The site on this target, a bacterial GGDEF domain-containing protein, posed a problem of mixed chemistry. A helix presented leucines and isoleucine alongside histidine, glutamates and arginine, while the adjoining loops offered further charges, nonpolar side chains and backbone groups. A binder had to cover greasy surface without stranding polar groups away from water.

Target sequence: MAQIANLECFKLLIKHEIGELKRIKKDLNLDEHIPGVDNFSIVLLYSEFSLKDYLQSVVSSMRASDIIATLDNFILCLLPGTDKEGGIHLAEGIKDFLGERGYYIVITYPEDGSSYEELMASLELYSSSKGKRVPAL

The starting binder was a 75-residue miniprotein with three helices, the first of which made most of the contacts.

Starting sequence: NNEEAILLEAILEMERHNYGRLDAYLQEKAKRKGVSGKTRADIERRIAKLREMAENMEYSDVILAARKKVKKMID

Predicted complex (target, then binder):
Amino acid sequence: MAQIANLECFKLLIKHEIGELKRIKKDLNLDEHIPGVDNFSIVLLYSEFSLKDYLQSVVSSMRASDIIATLDNFILCLLPGTDKEGGIHLAEGIKDFLGERGYYIVITYPEDGSSYEELMASLELYSSSKGKRVPAL
Amino acid sequence: NNEEAILLEAILEMERHNYGRLDAYLQEKAKRKGVSGKTRADIERRIAKLREMAENMEYSDVILAARKKVKKMID
């Protein structure tokens, strides 16, 4: 079952995970891709419906290592050890509950950026390409 | 405070997840056919260090640094 954090804590957790993944590779002298470890995904979901009625179902379906934050009708998910395909898979499983105007964006470390700033820039780029609004992170 | 506790628990869960998967990955890598004795010894040294880090996780520099960041954010 995922943990719910406020938005500021959510942002700090992203920054922490980037630093920790870099530190682990440095401390253990690892320079290779390690499936299920050296990546994470951020999934942004917009629901045209109130989150009140189904957020708990989303939370209970996720892992204890996963983090959720909400802002208005957005659900933000931080998925440690999850590649882009895994993030898309999760979003597709939720998609039908977002409504016809619902959408999602998946951003993956390190594929979409190697710093917090690069990841946020990628989020804004994907948002612009889809013509969809995202919260300021 | 409650926000600090939530953040620290989240960090602990994320790092336990990462260390567990990394340990399994390294163990599998050490067992692969064709791995030299030198390479296997190097992998085993990394596993030993990883397990030491996991045993001391609550007292690790990573957790202490995270506590400091949380305190700065709240203050």

All structures and binding effects described here were computed, and none is an experimental finding. Each variant was compared with the parent, meaning the best design up to that point, and changes were kept only where noted.

## Variant 1: position 11

The binder's Ile11, which lay against the target's Leu13 and His16, was changed to Asn. This was predicted to be tolerated. Asn11 gave up Leu13 but hydrogen-bonded to His16, so a polar contact may have compensated for a nonpolar one.

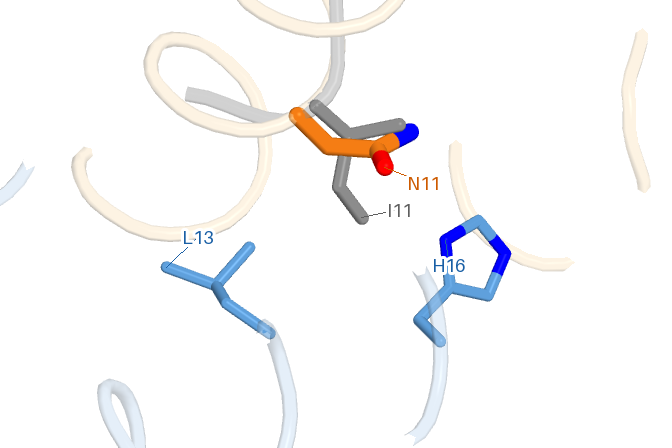
Ile11 to Asn near the target's Leu13 and His16, with the old side chain gray, the new one orange and target residues blue. Dashes in these pictures mark polar contacts in a single prediction; the discussion ignores those that don't recur across predictions.

## Variant 2: position 9

Binder Glu9 only grazed the target's Gln3 and was shortened to Asp. The ranking was essentially unchanged. Asp9 remained just as peripheral, which probably explained why its length mattered little.

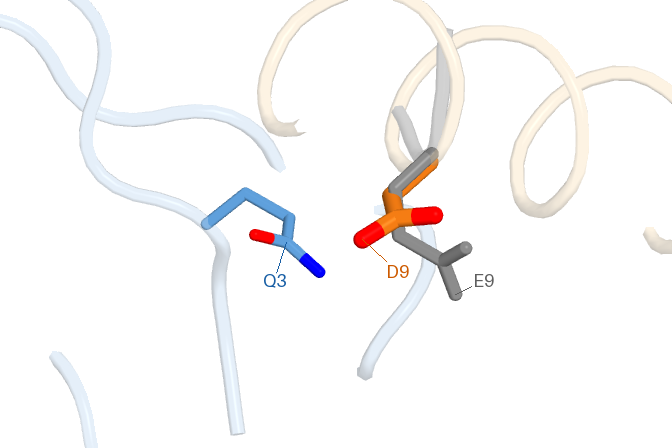
Glu9 to Asp beside the target's Gln3.

## Variant 3: positions 13 and 49

The binder received Glu13 to Val and Lys49 to Tyr. The glutamate had brushed the target's Ala64 and Ser65, and the lysine had rested on its Leu28. The pair came out level in the prediction. Val13 settled against Ser65 and Tyr49 kept Leu28, although binder Leu50 lost that contact, suggesting little net gain in packing.

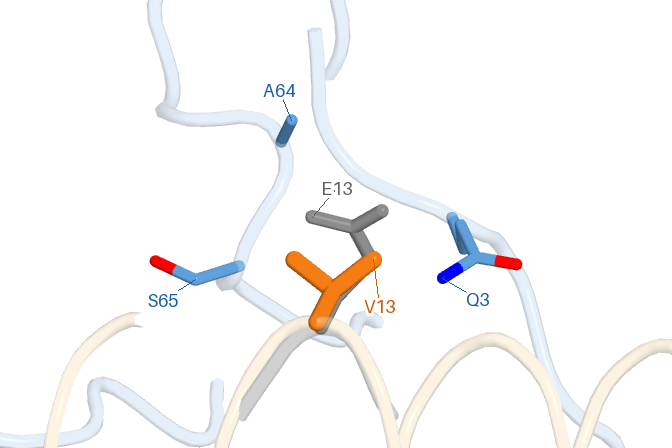
Glu13 to Val near the target's Gln3, Ala64 and Ser65.

## Variant 4: position 22

Leu22 to Val trimmed a binder side chain that touched the target's Leu30, Ile34 and Val37. The change was predicted to be tolerated. Val22 lost Leu30 but held Ile34 and Val37, apparently enough of this nonpolar patch.

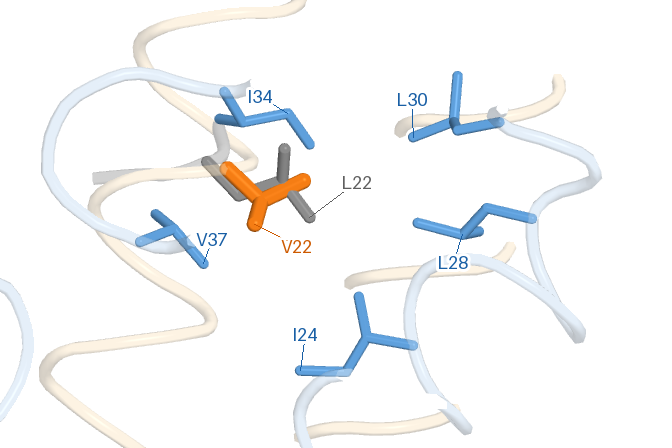
Leu22 to Val among the target's Ile24, Leu28, Leu30, Ile34 and Val37.

## Variant 5: positions 10 and 50

Binder Ala10, against the target's Gln3 and Leu13, became Pro, and binder Leu50, against its Leu28, became Asp. The variant ranked worse. Its position on the target could not be modelled reliably. Proline lacks the backbone hydrogen that a helix needs and may have distorted the first helix, but the two changes were not separated.

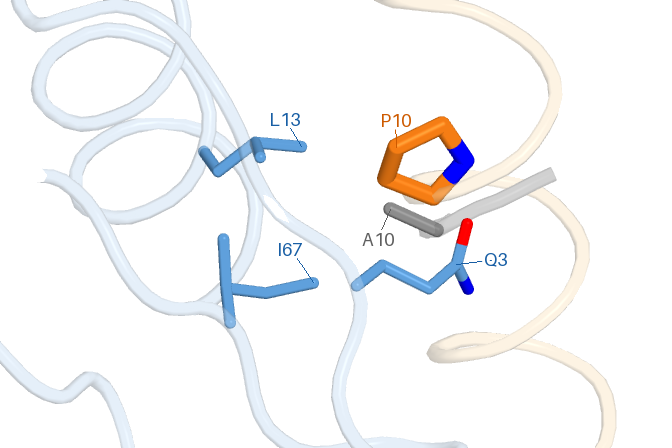
Ala10 to Pro near the target's Gln3, Leu13 and Ile67.

## Variant 6: positions 19 and 46

Next came Tyr19 to Trp and Arg46 to Phe in the binder. The tyrosine had hydrogen-bonded to the target's Glu20 and touched its Ile24, while the arginine had bonded to the backbone of target Leu28 and Asn29 and touched Leu30. The variant ranked about the same. Trp19 found no lasting partner, and Phe46 leaned on Leu28. New contacts from the start of the binder's first helix to the target's Ala5, Cys9 and Leu12 may have offset the lost hydrogen bonds.

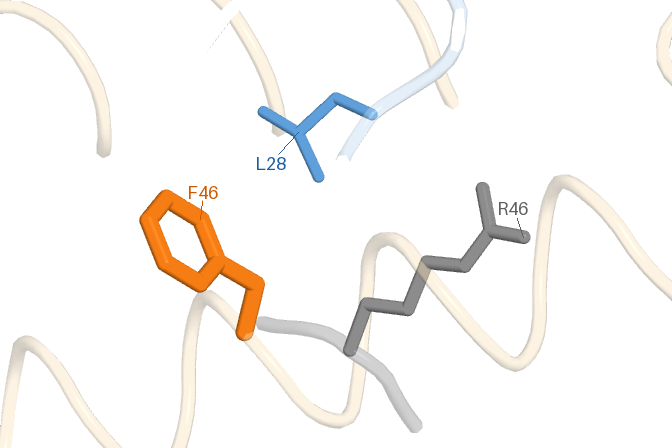
Arg46 to Phe beside the target's Leu28, with the old binder laid onto the new pose.

## Variant 7: positions 13 and 22

Binder Glu13, at the fringe of the target's Ala64 and Ser65, became Met, while binder Leu22, on the target's Leu30, Ile34 and Val37, became Ala. Together they were predicted to be severely damaging. No dependable arrangement of the complex emerged. Alanine may have been too small for a patch that valine could still reach, though Met13 could also have contributed.

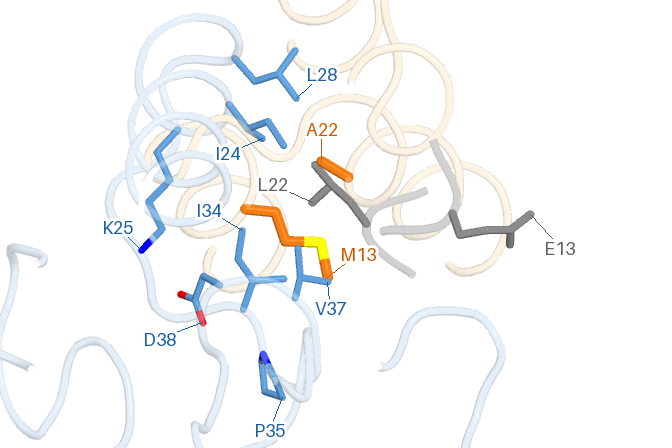
Leu22 to Ala and Glu13 to Met, laid onto the earlier design's pose, with target residues including Ile24, Leu28, Ile34 and Val37.

## Variant 8: position 18

Binder Asn18, hydrogen-bonded to the target's Glu17, was lengthened to Gln. This came out neither ahead nor behind in the prediction. Gln18 made the same bond, as might be expected when one neutral amide replaces another.

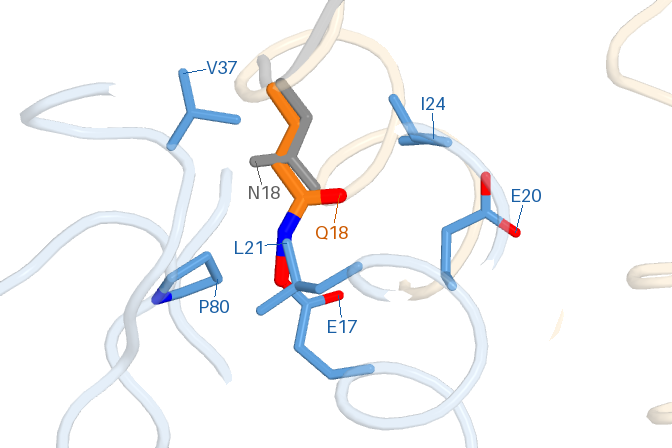
Asn18 to Gln near the target's Glu17, Glu20, Leu21 and Ile24.

## Variant 9: positions 17 and 18

The binder's changes were His17 to Phe and Asn18 to Arg. The histidine had touched the target's Ser65, and the asparagine had hydrogen-bonded to its Glu17. The variant ranked better and became the parent.

Phe17 spread across the target's Arg63, Ser65 and Pro80. Arg18 formed a salt bridge with target Glu17 and lay along Leu21 and Ile24. Arginine plausibly suited this spot because its charged tip and hydrocarbon stem could serve different neighbors, but neither change was tested alone.

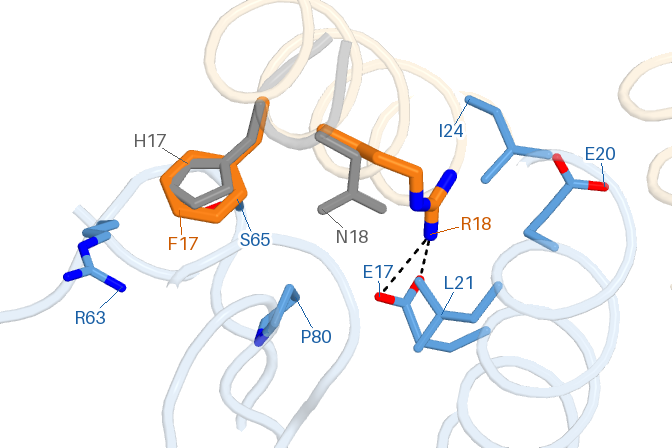
His17 to Phe and Asn18 to Arg near the target's Glu17, Leu21, Ile24, Arg63, Ser65 and Pro80.

## Variant 10: positions 9 and 14

Binder Glu9, now against the target's Gln3, became Ala. Binder Met14, which touched the target's Glu17, Ile67 and Pro80, became Glu. The pair came out behind in the prediction. Ala9 hardly reached Gln3, and Glu14 kept Pro80 but lost Ile67 and brought negative charge close to Glu17. That repulsion in partly nonpolar surroundings seemed the likelier cause.

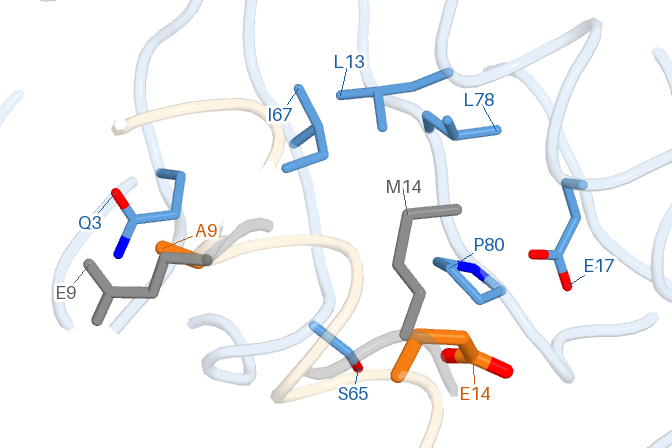
Met14 to Glu and Glu9 to Ala near the target's Gln3, Glu17, Ile67 and Pro80.

## Variant 11: positions 21 and 62

Binder Arg21 and Val62 both became Tyr. The arginine had bonded to the backbone of the target's Gly36 and Gly81, close to the like charge of its Arg63, and the valine had touched target Glu20 and Arg23. This variant ranked worse. Tyr21 lay on Gly36 and Val37 without the backbone bonds, and Tyr62 made no persistent contact. Either ring may have fitted poorly.

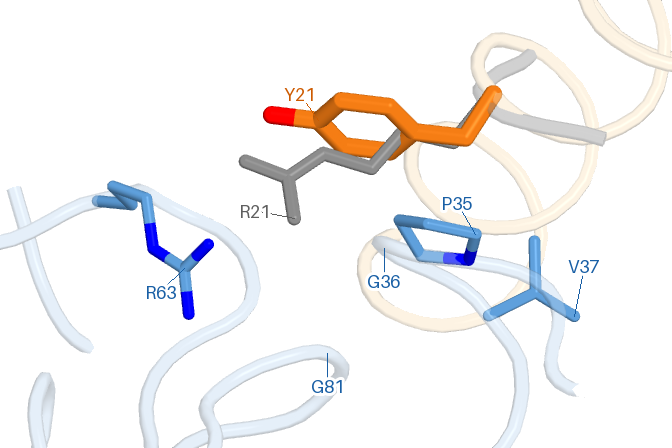
Arg21 to Tyr near the target's Pro35, Gly36, Val37, Arg63 and Gly81.

## Variant 12: positions 17 and 29

Phe17 to Tyr added a hydroxyl to the binder ring on the target's Arg63, Ser65 and Pro80. Lys29 to Leu replaced the binder's salt-bridge partner for target Glu32. The combination was predicted to be damaging. Tyr17 kept its contacts and hydrogen-bonded to Arg63, but Leu29 scarcely met Glu32, and binder Arg21 lost its backbone bonds. The new hydrogen bond apparently did not repay those losses.

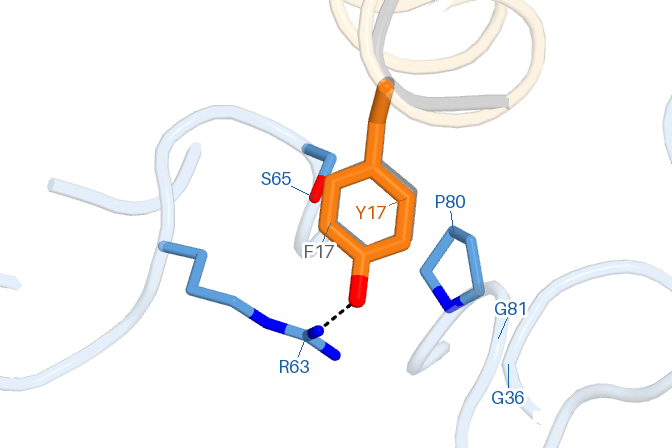
Phe17 to Tyr near the target's Gly36, Arg63, Ser65, Pro80 and Gly81.

## Variant 13: positions 25 and 50

Binder Tyr25, which hydrogen-bonded to the target's Glu32 and covered its Ile34, became Gly. Binder Leu50, by now only skimming the target's Ile24 and Leu28, became Asp. The ranking held steady. Gly25 retained a faint contact with Ile34 and Asp50 had no regular partner, while a new salt bridge between binder Arg18 and target Glu20 may have compensated. Tolerance of Asp50 here also pointed toward Pro10 as the trouble in variant 5, although the parents differed.

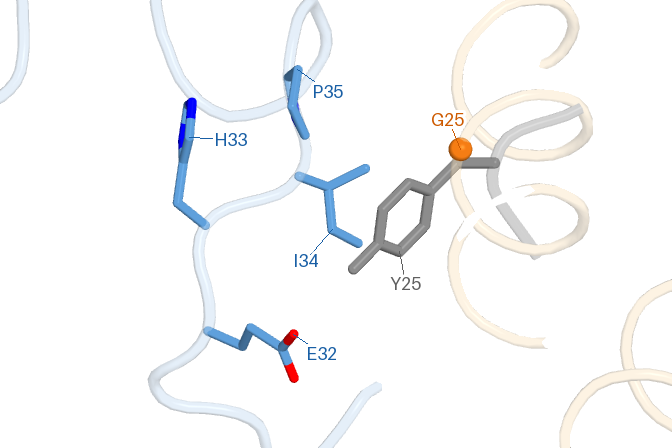
Tyr25 to Gly beside the target's Glu32, His33, Ile34 and Pro35.

## Variant 14: positions 7 and 29

Binder Leu7, against the target's Cys9 and Leu13, became Phe, and binder Lys29, paired with target Glu32, became Gly. The two were predicted to be tolerated. Phe7 reached target Leu12 as well, while Gly29 lost touch with the target. The salt bridge thus looked dispensable, which cast some suspicion on Tyr17 in variant 12, unless Phe7 masked a cost here.

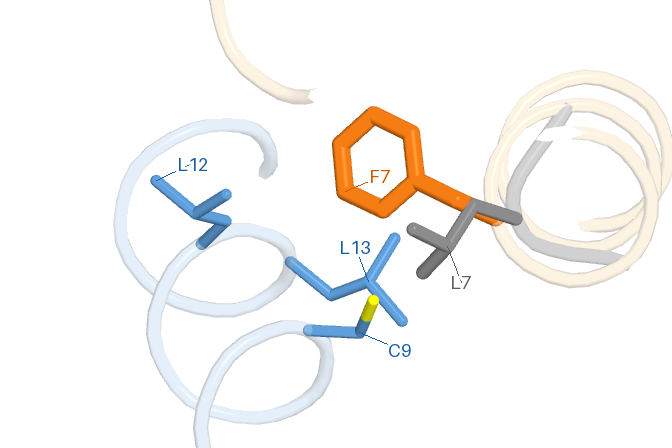
Leu7 to Phe against the target's Cys9, Leu12 and Leu13.

## Variant 15: positions 21 and 69

This variant combined Arg21 to Met and Lys69 to Trp in the binder. The arginine had bonded to the backbone of the target's Gly36 and Gly81 near its Arg63, and the lysine had just reached target Leu12. It came out far ahead in the prediction and became the parent.

Met21 rested on Gly36 without bringing a positive charge near Arg63. Trp69 covered the target's Leu12 and His16, and binder Ile6 and Leu7 gained contacts with target Cys9 and Leu12, respectively. Greater nonpolar burial and relief of repulsion were both plausible, and their shares could not be separated.

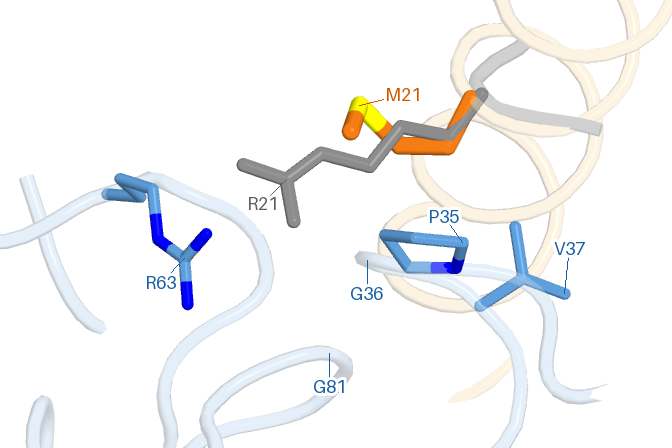
Arg21 to Met near the target's Pro35, Gly36, Val37, Arg63 and Gly81.

## Variant 16: position 23

Binder Asp23, which had no consistent contact with the target, was changed to Leu. This was predicted to be advantageous, and the variant became the parent. Leu23 also stayed clear of the target, so its contacts did not explain the result. Leucine favors helices more than aspartate does and may have steadied the first helix.

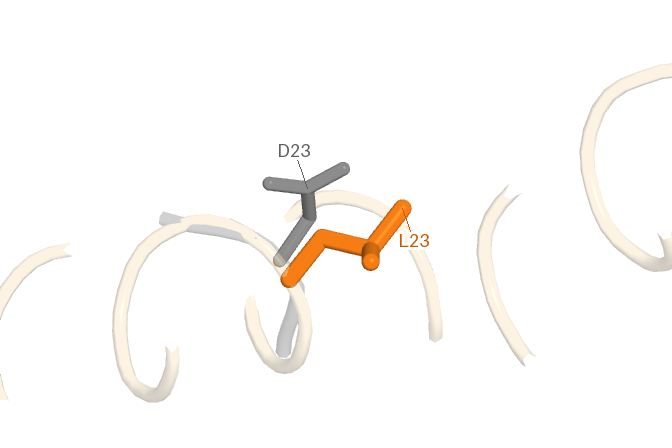
Asp23 to Leu, with no target residue close enough to be drawn.

## Variant 17: positions 21 and 62

Binder Met21, on the target's Gly36, became Lys, and binder Val62, at the edge of its Glu20 and Arg23, became Asp. The variant ranked worse. Lys21 still touched Gly36, while Asp62 formed a salt bridge with Arg23 but sat near the like-charged Glu20. Either new charge could have been costly. As in variant 11, positions 21 and 62 changed together, leaving the cause unresolved.

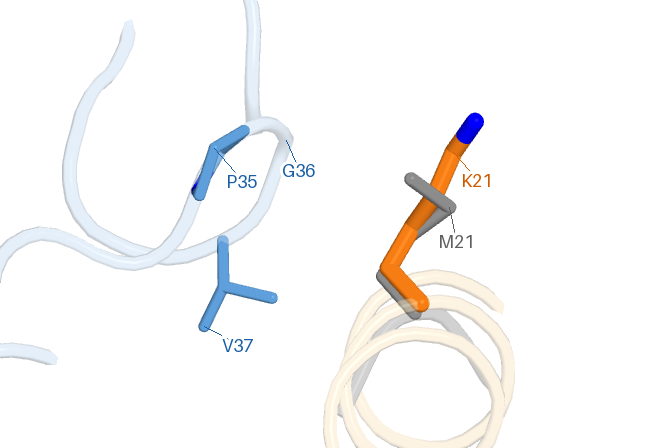
Met21 to Lys beside the target's Pro35, Gly36 and Val37.

## Variant 18: position 7

Binder Leu7, now against the target's Cys9, Leu12 and Leu13, was changed to Tyr. It came out far behind in the prediction. Tyr7 touched the same residues, but binder Glu3 and Ile6 lost target Cys9, and binder Trp69 lost target His16. Since Phe had been tolerated in an earlier parent, the hydroxyl may have been unwelcome on this greasy patch, or the newer Trp69 may have left less room for a ring.

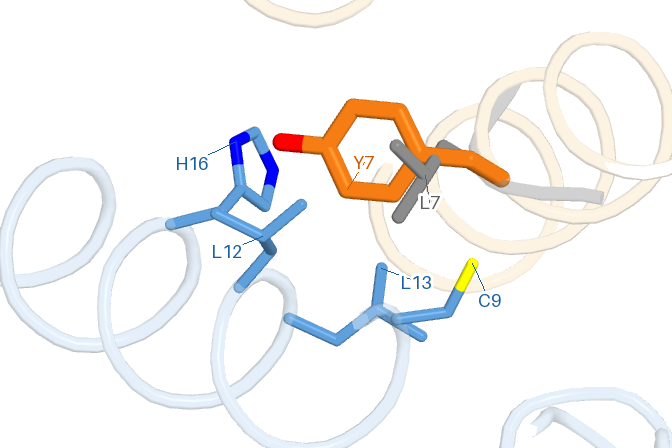
Leu7 to Tyr near the target's Cys9, Leu12, Leu13 and His16.

## Variant 19: position 7

The same binder leucine, on the target's Cys9, Leu12 and Leu13, was changed to Pro. The variant ranked far worse. Pro7 left that patch and only brushed the target's Gln3 and Ile4. It probably both removed important packing and disturbed the helix.

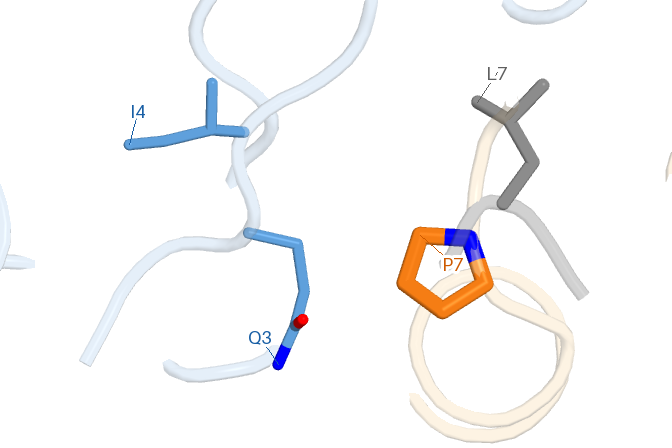
Leu7 to Pro near the target's Gln3 and Ile4, with the old binder laid onto the new pose.

## The final design

The best design was variant 16, which carried His17 to Phe, Asn18 to Arg, Arg21 to Met, Asp23 to Leu and Lys69 to Trp. It ranked far better than the start, and its interface was predicted with confidence.

Final sequence: NNEEAILLEAILEMERFRYGMLLAYLQEKAKRKGVSGKTRADIERRIAKLREMAENMEYSDVILAARKWVKKMID

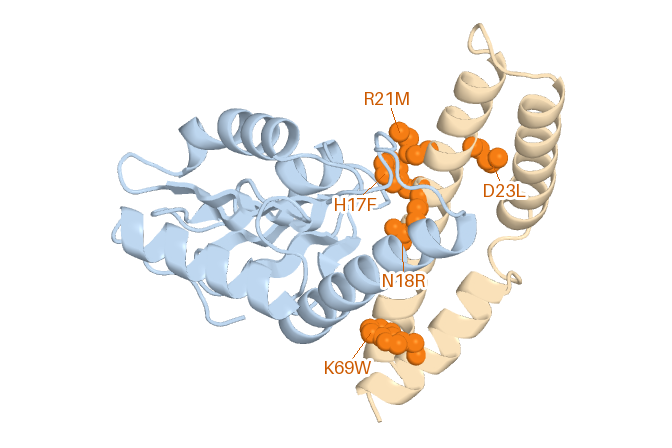
The whole final complex, with the target pale blue, the binder pale orange and side chains that differ from the start as orange spheres.

## What this target wants from a binder

The predictions favored nonpolar cover over the target's Cys9, Leu12, Leu13 and His16, supplied mainly by binder Leu7, Ile11 and Trp69. Around the target's Pro80 they favored binder Met14 and Phe17, with Arg18 pairing with target Glu17. Toward the target's Gly36 and Ile34, they favored binder Met21 and a nonpolar residue at least as large as valine at binder position 22. Most of these preferences rested on paired changes, whereas the benefit of Leu23, away from the interface, was isolated.

Binder positions 9, 25, 29, 46 and 49 appeared more forgiving. The predictions argued against Tyr or Pro at binder position 7 and, less firmly, against Pro at 10, an acid at 14, Tyr at 17, and bulky or charged replacements at 21 and 62 together. An added hydrogen bond or salt bridge did not reliably improve predicted binding, so the favored approach was to preserve the nonpolar packing and keep like charges apart.